# A minibinder for a JAB domain-containing protein

The target is a JAB domain-containing protein from Sphingomonadaceae.

Target sequence: MTDFFEMPERWVLPDFIWKQSLEDMALDGAKGCEGVALWLGRHHEGAAVISACVLLRGPGVVKRPNHLSISAGLMNQVTMAALELDLILIGQVHSHSPLASTDLSYPDRYLGITERGYLSLVAPDFAQNPATRLAHCGVHVHEGAAGWRRMAAAEISSRFELPDLTPHAPLVIGGPA

Starting binder sequence: MSRRERREARKRRLKEQFEQFQRNLDSGDDPPLSLQLPADASGPANAYEYWQYLFRAWYAIRADDR

Folding the sequences together gives this model.
């Protein structure tokens, strides 16, 4: 298998997309469950620019207190939407309970997407704090053969920009909003 | 055929594969055995691996566009 992704030098994550991600995961967190959001975007001059938040609904996503899974069919719908928008999957965020760390679990590391440059963030506290910032999260990037690496706080602040751009609606895929 | 035209043709063919895969999943059928894989790749063992093959094909098209 050959890595197809460039490793981005920086990520642009519009603040409204971060907020959409936290807000949706907080709905699941209020039920004592993990939540998830996916991010679509494109590469531009060394940056990965995130431009759409994907929220998942329906039977293709399983959200439990200590378990999160997304079916192949639901992921297929996500990638069809990405193809139509001429975007790619840039990364994701999911939430863990207040009792768990923000490290990636074994399923997170080995059973999900493992392409070079892919982001996988873990938000604490079932995303119940709307003021959660990236530095509060486990921020992980996949390095291909070297596997997942968790970023230190200084790296997060130097490599991420969260501009205050005009919001647009998230993509809701797999079921009703 | 230009580079842009080849990209659009690849995108169209891939879109058809995504749509066929979705139809197979909706009907409960297994993915088609006639998947075209790179000569050095193992075939997918399950629906998730088949989705990963399609997902990587899309990213390869996007990588060529850069």

Every structure and every effect on binding described here is predicted by computation, not measured.

## The outer edges of the interface

The first mutant has lysine in place of Arg7, valine in place of Ala47, isoleucine in place of Leu54 and lysine in place of Arg66. If the binder is edited this way, it is predicted to bind far less strongly. In the parent sequence, Arg7 and Arg66 form salt bridges with the target's Asp86 and Glu6, while Ala47 and Leu54 only graze its Ala72 and Asn76. The mutant cannot be placed reliably on the target, so contacts do not reveal which of these conservative substitutions matters. None is kept.

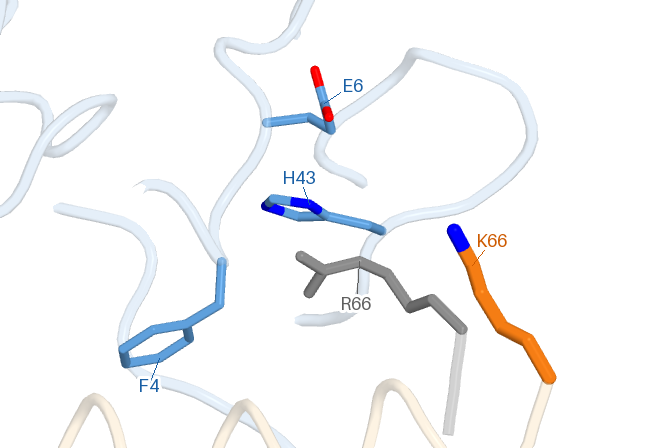
Lysine (orange) in place of the binder's Arg66 (gray), with target residues Phe4, Glu6 and His43 in blue. Only one of the repeated predictions is pictured each time, with dashes for its possible hydrogen bonds; a bond that most other predictions lack is treated as absent in the text.

Serine in place of both Arg7 and Ala47 is flagged for a large predicted loss of affinity, and the parent sequence stands. No dependable complex emerges. Serine cannot reproduce Arg7's salt bridge to target Asp86, and at position 47 it adds a hydroxyl near target Ala72. Both mutants so far alter both positions, so either could be the sensitive one.

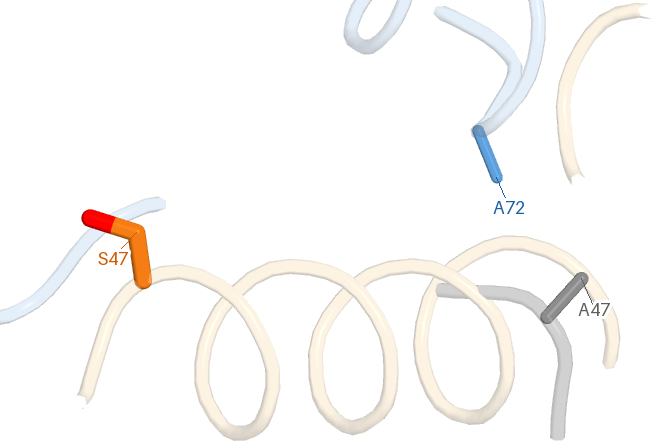
Serine in place of Ala47, laid onto the parent's pose, with target Ala72.

Following substitution of glutamate in place of Lys15 and phenylalanine in place of Tyr59, the binder is expected to bind far more weakly, and both are dropped. Lys15 lies against target Leu83 and pairs with Glu84, which a glutamate would plausibly repel. Tyr59 sits among target Phe4, Phe5, Ile88 and Leu89, making a hydrogen bond to the Leu89 backbone that phenylalanine cannot. The mutant's position is uncertain, and the two effects cannot be separated.

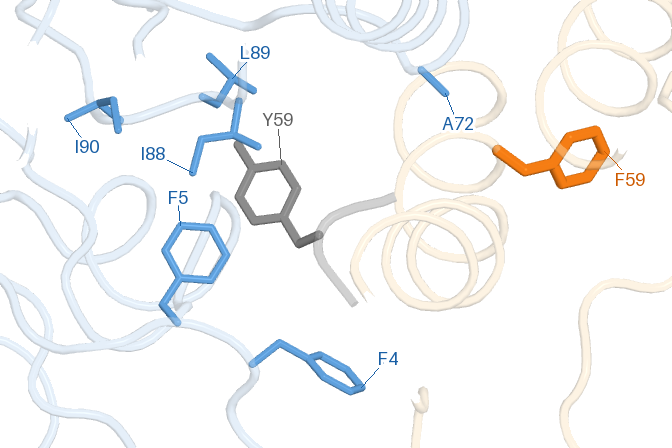
Phenylalanine in place of Tyr59, laid onto the parent's pose, with target Phe4, Phe5, Ile88 and Leu89.

## The target's helix and the neighboring strands

With leucine in place of Phe18, the binder is predicted to bind far more strongly, and this mutant becomes the parent sequence. Phenylalanine rests on Thr79, Met80 and Leu83 of the target's helix. Leucine keeps the backbone hydrogen bond to target Asn76 and rests on Asn76, Thr79 and Met80. The binder's Leu14 now reaches Leu83, while its Lys15 loses some contact with target Glu84. A smaller hydrophobic side chain may let the helices settle together better than the rigid ring does.

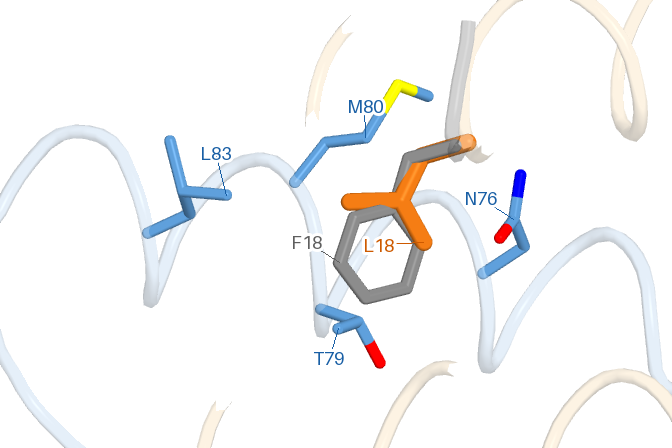
Leucine in place of Phe18, with target Asn76, Thr79, Met80 and Leu83.

The next mutant carries leucine in place of Glu19, serine in place of Gln22, methionine in place of Trp58 and histidine in place of Arg66. The prediction flags a large affinity loss, with no reliable bound structure, and the set is discarded. In the parent sequence, Glu19 hardly reaches target Met80, but Gln22 hydrogen-bonds to target Asn76, Trp58 does so to the backbone of target Leu87, and Arg66 pairs with target Glu6. Losing any of these could matter; methionine, for instance, has neither tryptophan's broad face nor its NH donor.

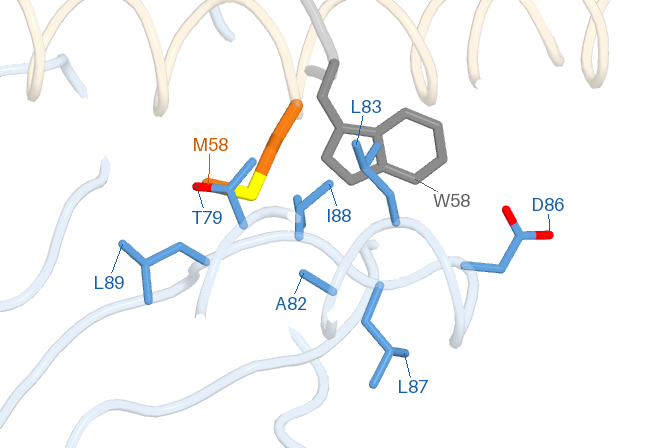
Methionine in place of Trp58, with target Ala82, Leu83, Asp86 and Leu87.

Following substitution of arginine in place of Lys15, methionine in place of Leu18, valine in place of Tyr59 and tyrosine in place of Arg62, modelled binding is stronger. All four enter the parent sequence, with no way to credit any one.

Arg15 preserves the salt bridge to target Glu84, and flexible Met18 spans target Thr79, Met80 and Leu83. Val59 stays against target Phe4 and Phe5 but lets go of Ile88. Arg62 pairs with target Asp86, yet sits near the target's positive Arg42. Tyr62 instead lies against Arg42 and hydrogen-bonds to the backbone of target His43, which probably relieves a repulsion. Meanwhile the binder's Lys11 takes up a salt bridge with Asp86, and its Trp58 gains contact with target Thr79 and Ile88.

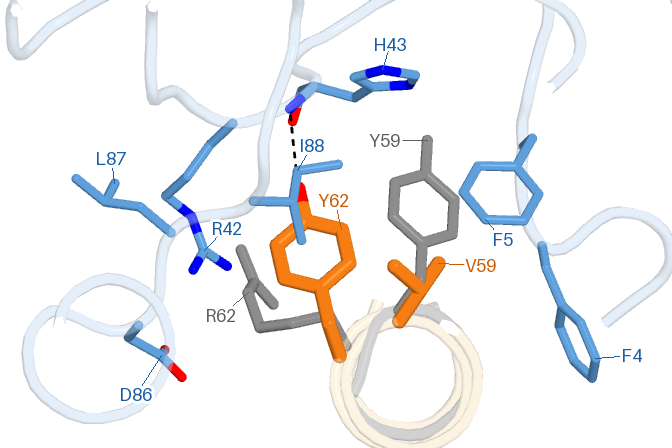
Tyrosine in place of Arg62 and valine in place of Tyr59, with target Phe4, Phe5, Arg42, His43, Asp86 and Ile88.

If the binder takes asparagine in place of Phe55 and glutamine in place of Ala60, it is predicted to bind more strongly, and both are carried forward. Position 55 trades a hydrophobic contact with target Leu89 for a hydrogen bond to target Thr79, whose hydroxyl suits an amide partner. Gln60 touches target Phe4 as alanine does, and the binder's Arg56 now joins it there, while its Arg15 leaves target Leu83. The new hydrogen bond is an appealing explanation, but the pair does not isolate it.

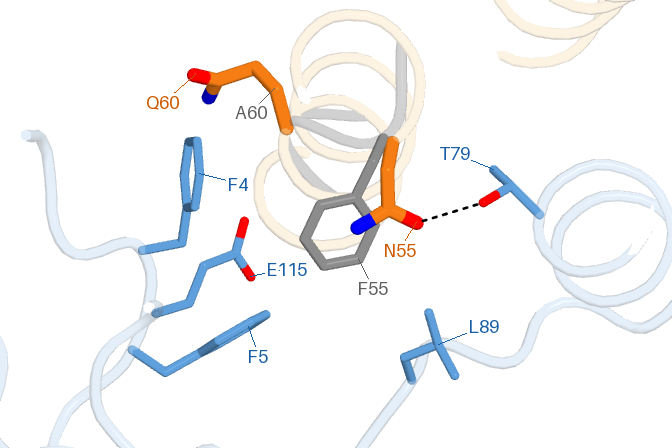
Asparagine in place of Phe55 and glutamine in place of Ala60, with target Phe4, Thr79 and Leu89.

## The binder's first helix around target Leu83

Aspartate in place of Lys11 with threonine in place of Met18 is flagged for a large predicted drop in affinity and is not kept. The complex is too uncertain to inspect, but the parent suggests two causes. Aspartate puts a negative charge where Lys11 pairs with target Asp86, and threonine is probably too short to cover target Thr79, Met80 and Leu83.

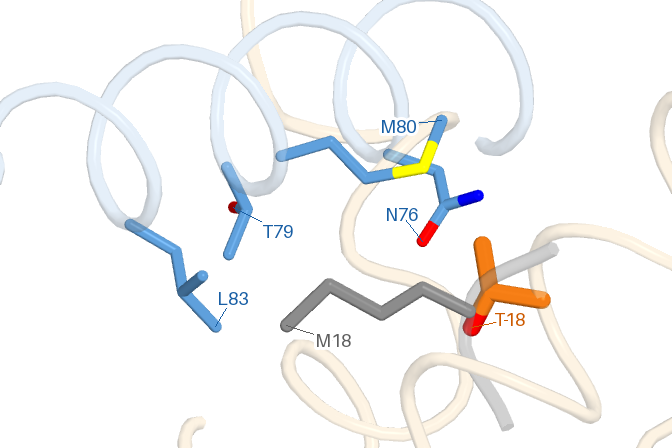
Threonine in place of Met18, laid onto the parent's pose, with target Asn76, Thr79, Met80 and Leu83.

With asparagine in place of Met18 and tyrosine in place of Arg56, computed binding is far weaker and no trustworthy arrangement is found, so the parent sequence stays. Asparagine brings a polar amide to a largely hydrophobic patch. Arg56 touches target Met1 and Phe4, hydrogen-bonds to the Thr2 backbone and forms a salt bridge with Glu115, for which tyrosine lacks the charge. Either substitution could account for the loss.

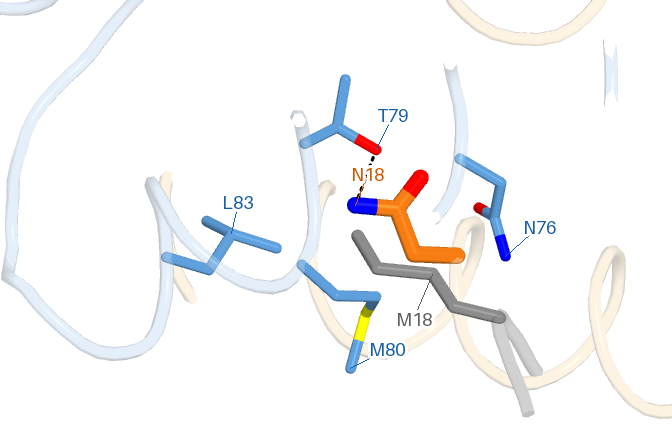
Asparagine in place of Met18, with target Asn76, Thr79, Met80 and Leu83.

If the only substitution is lysine in place of Leu14, the binder is expected to bind far less strongly, so leucine stays. Leu14 leans on target Leu83, whereas the mutant has no well-defined position on the target. That modest-looking contact may be important, with a charged group poorly tolerated against the target's leucine.

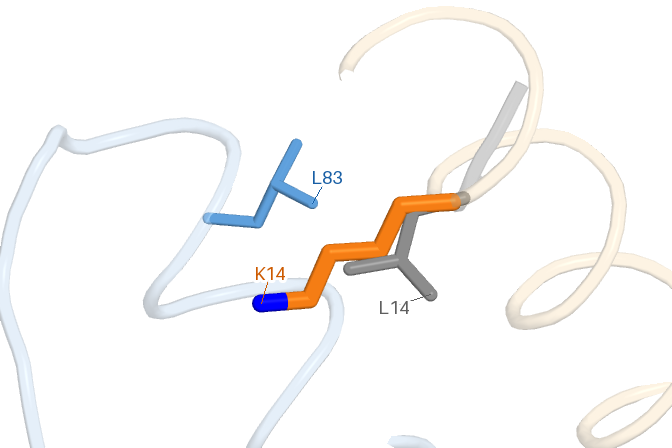
Lysine in place of Leu14, laid onto the parent's pose, with target Leu83.

For arginine in place of Leu14 with alanine in place of Arg66, the prediction flags a large affinity loss, again without a credible complex, and neither is adopted. Alanine would probably give up the contact that Arg66 now makes with target Phe5. Still, the lysine mutant suggests that a charge at position 14, beside target Leu83, could be enough to explain this result.

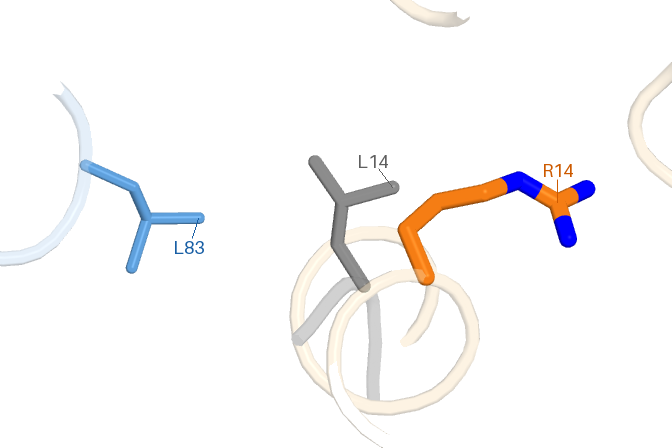
Arginine in place of Leu14, laid onto the parent's pose, with target Leu83.

## The binder's second helix and tail

Following substitution of phenylalanine in place of Asn55 and arginine in place of Tyr62, both starting residues, predicted binding is weaker and the parent sequence is retained. Phe55 touches target Phe5, Thr79 and Leu89 but cannot hydrogen-bond to Thr79. Arg62 regains target Asp86 while giving up tyrosine's contacts with target Phe5, Arg42, His43 and Ile88. The binder's Lys11 loses its own bridge to Asp86, and its Trp58 withdraws from Thr79 and Ile88. The restored salt bridge thus seems merely to displace another.

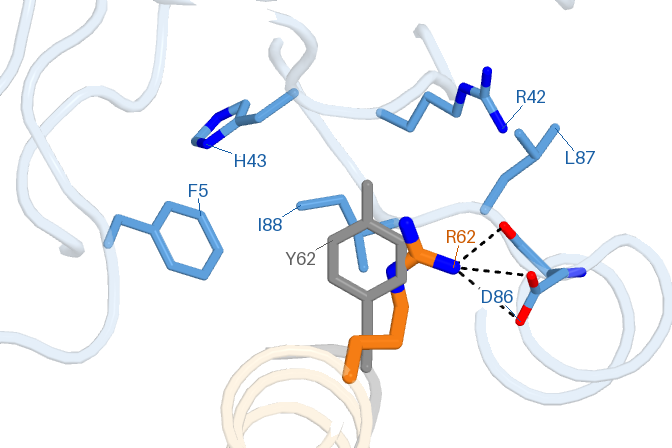
Arginine in place of Tyr62, with target Phe5, Arg42, His43, Asp86 and Ile88.

Given glutamine in place of Arg66, the binder is predicted to bind about as strongly, and the substitution is not carried forward. Arginine rests on target Phe5, while glutamine only brushes target Arg42 and His43. The tail's contact with Phe5 appears to contribute little.

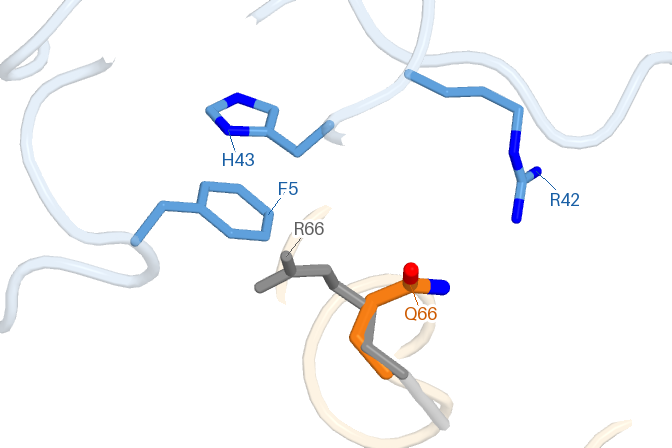
Glutamine in place of Arg66, with target Phe5, Arg42 and His43.

Another mutant combines aspartate in place of Arg56, valine in place of Trp58, isoleucine in place of Val59 and threonine in place of Gln60. It is flagged for a large loss of predicted affinity and set aside. Asp56 faces target Glu115 with a like charge instead of a salt bridge. Val58 still meets target Thr79 and Leu83, but loses Asp86, Ile88 and the hydrogen bond to the Leu87 backbone. Ile59 keeps target Phe4 and Phe5, and Thr60 scarcely reaches Phe4. The whole binder also shifts. Positions 56 and 58 are the likeliest causes, though neither is tested alone.

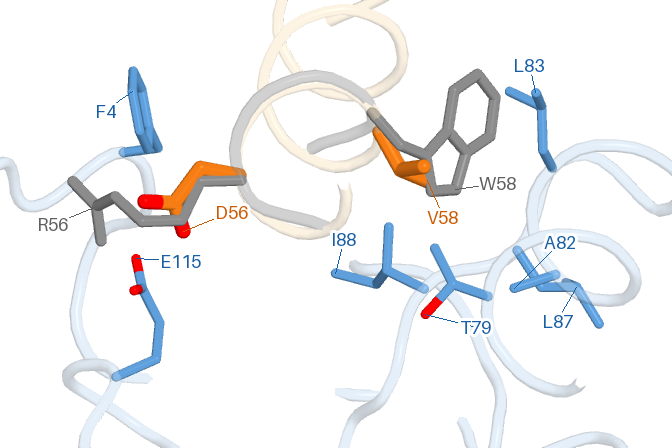
Valine in place of Trp58 and aspartate in place of Arg56, with target Thr79, Leu83, Leu87, Ile88 and Glu115.

## Target Leu83 and the N-terminal phenylalanines

Following substitution of alanine in place of Leu14, the binder is computed to bind far more weakly, with no settled pose, and leucine is kept. Alanine adds no charge and favors helices, so charge alone cannot explain the sensitivity here. Position 14 probably needs hydrophobic bulk, whether to cover target Leu83 or to support the binder's own fold.

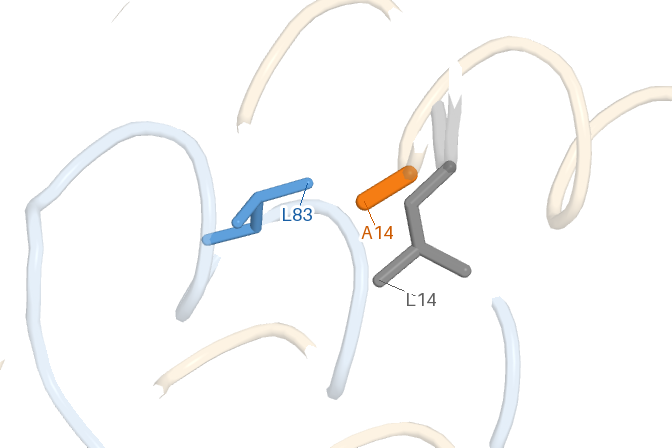
Alanine in place of Leu14, with target Leu83.

If the binder has arginine in place of Val59 and leucine in place of Tyr62, it is expected to bind about as strongly, and the parent sequence is unchanged. Arg59 keeps target Phe4 and Phe5 and extends to Ile88, while Leu62 retains only target Arg42. The binder's Asn55 and Trp58 lose target Thr79, but its Lys11 and Arg15 add contacts with target Leu83, and its Tyr48 with target Gly112. Gains and losses may roughly cancel.

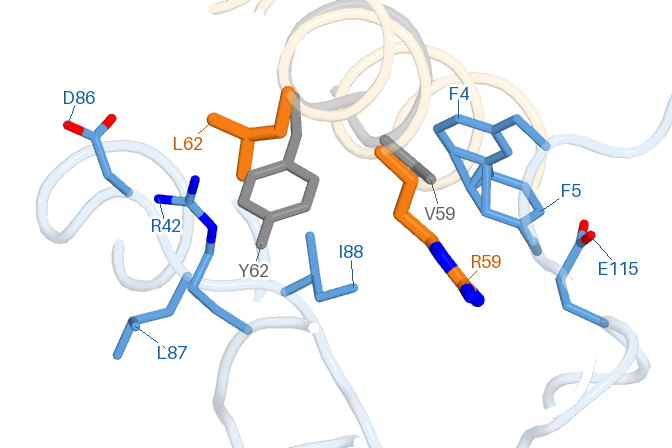
Leucine in place of Tyr62 and arginine in place of Val59, with target Phe4, Phe5, Arg42 and Ile88.

Tryptophan in place of Glu19 with valine in place of Ala63 registers as roughly neutral for predicted affinity, and neither is kept. Despite its size, tryptophan only skims target Met80, as glutamate does. Val63 adds target Phe4 to alanine's contact with Phe5. The binder's Tyr48 gains a hydrogen bond to the backbone of target Gly112, and its Arg66 leaves Phe5. These peripheral adjustments seem to add up to little.

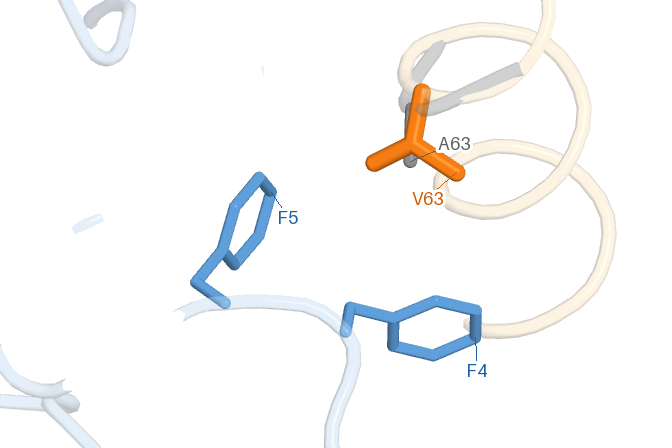
Valine in place of Ala63, with target Phe4 and Phe5.

## The whole interface

The best design has arginine in place of Lys15, methionine in place of Phe18, asparagine in place of Phe55, valine in place of Tyr59, glutamine in place of Ala60 and tyrosine in place of Arg62. It is predicted to bind far more strongly than the starting binder, through a confidently modelled interface.

Best sequence: MSRRERREARKRRLREQMEQFQRNLDSGDDPPLSLQLPADASGPANAYEYWQYLNRAWVQIYADDR

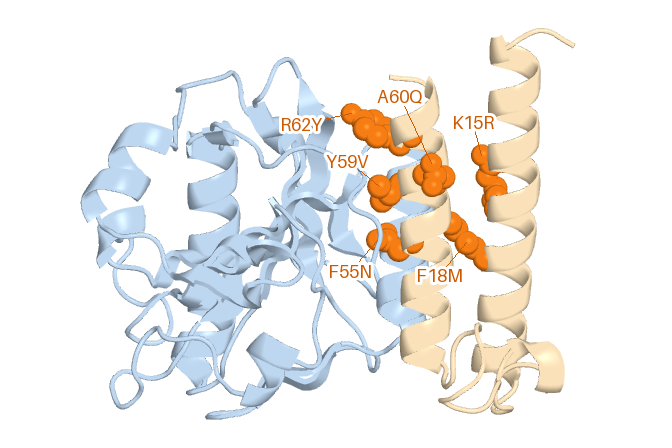
The whole final complex, with the target pale blue, the binder pale orange and side chains that differ from the start as orange spheres.

On the binder's first helix, the predictions favor hydrophobic cover for target Thr79, Met80 and Leu83: leucine at position 14, and leucine or methionine rather than phenylalanine at 18. Single substitutions make these two positions the best supported. Around them, the favored designs keep positive side chains at 7, 11 and 15, facing target Asp86 and Glu84.

On the second helix, where the evidence comes from combined substitutions, the predictions favor tryptophan at 58 to reach the backbone of target Leu87, arginine at 56 to pair with target Glu115, asparagine at 55 beside target Thr79, and an uncharged residue such as tyrosine at 62 beside target Arg42. The binder's Trp51 contacts target Met75, Asn76, Thr79 and Ile113 but is never varied. Binder positions 19, 59, 63 and 66 each tolerate some change.

The predictions most clearly disfavor a charged or very small residue at binder position 14. More tentatively, they argue against short polar residues at 18, a smaller side chain at 58, altering 7 and 47 together, and acidic residues facing the target's Glu84, Asp86 or Glu115.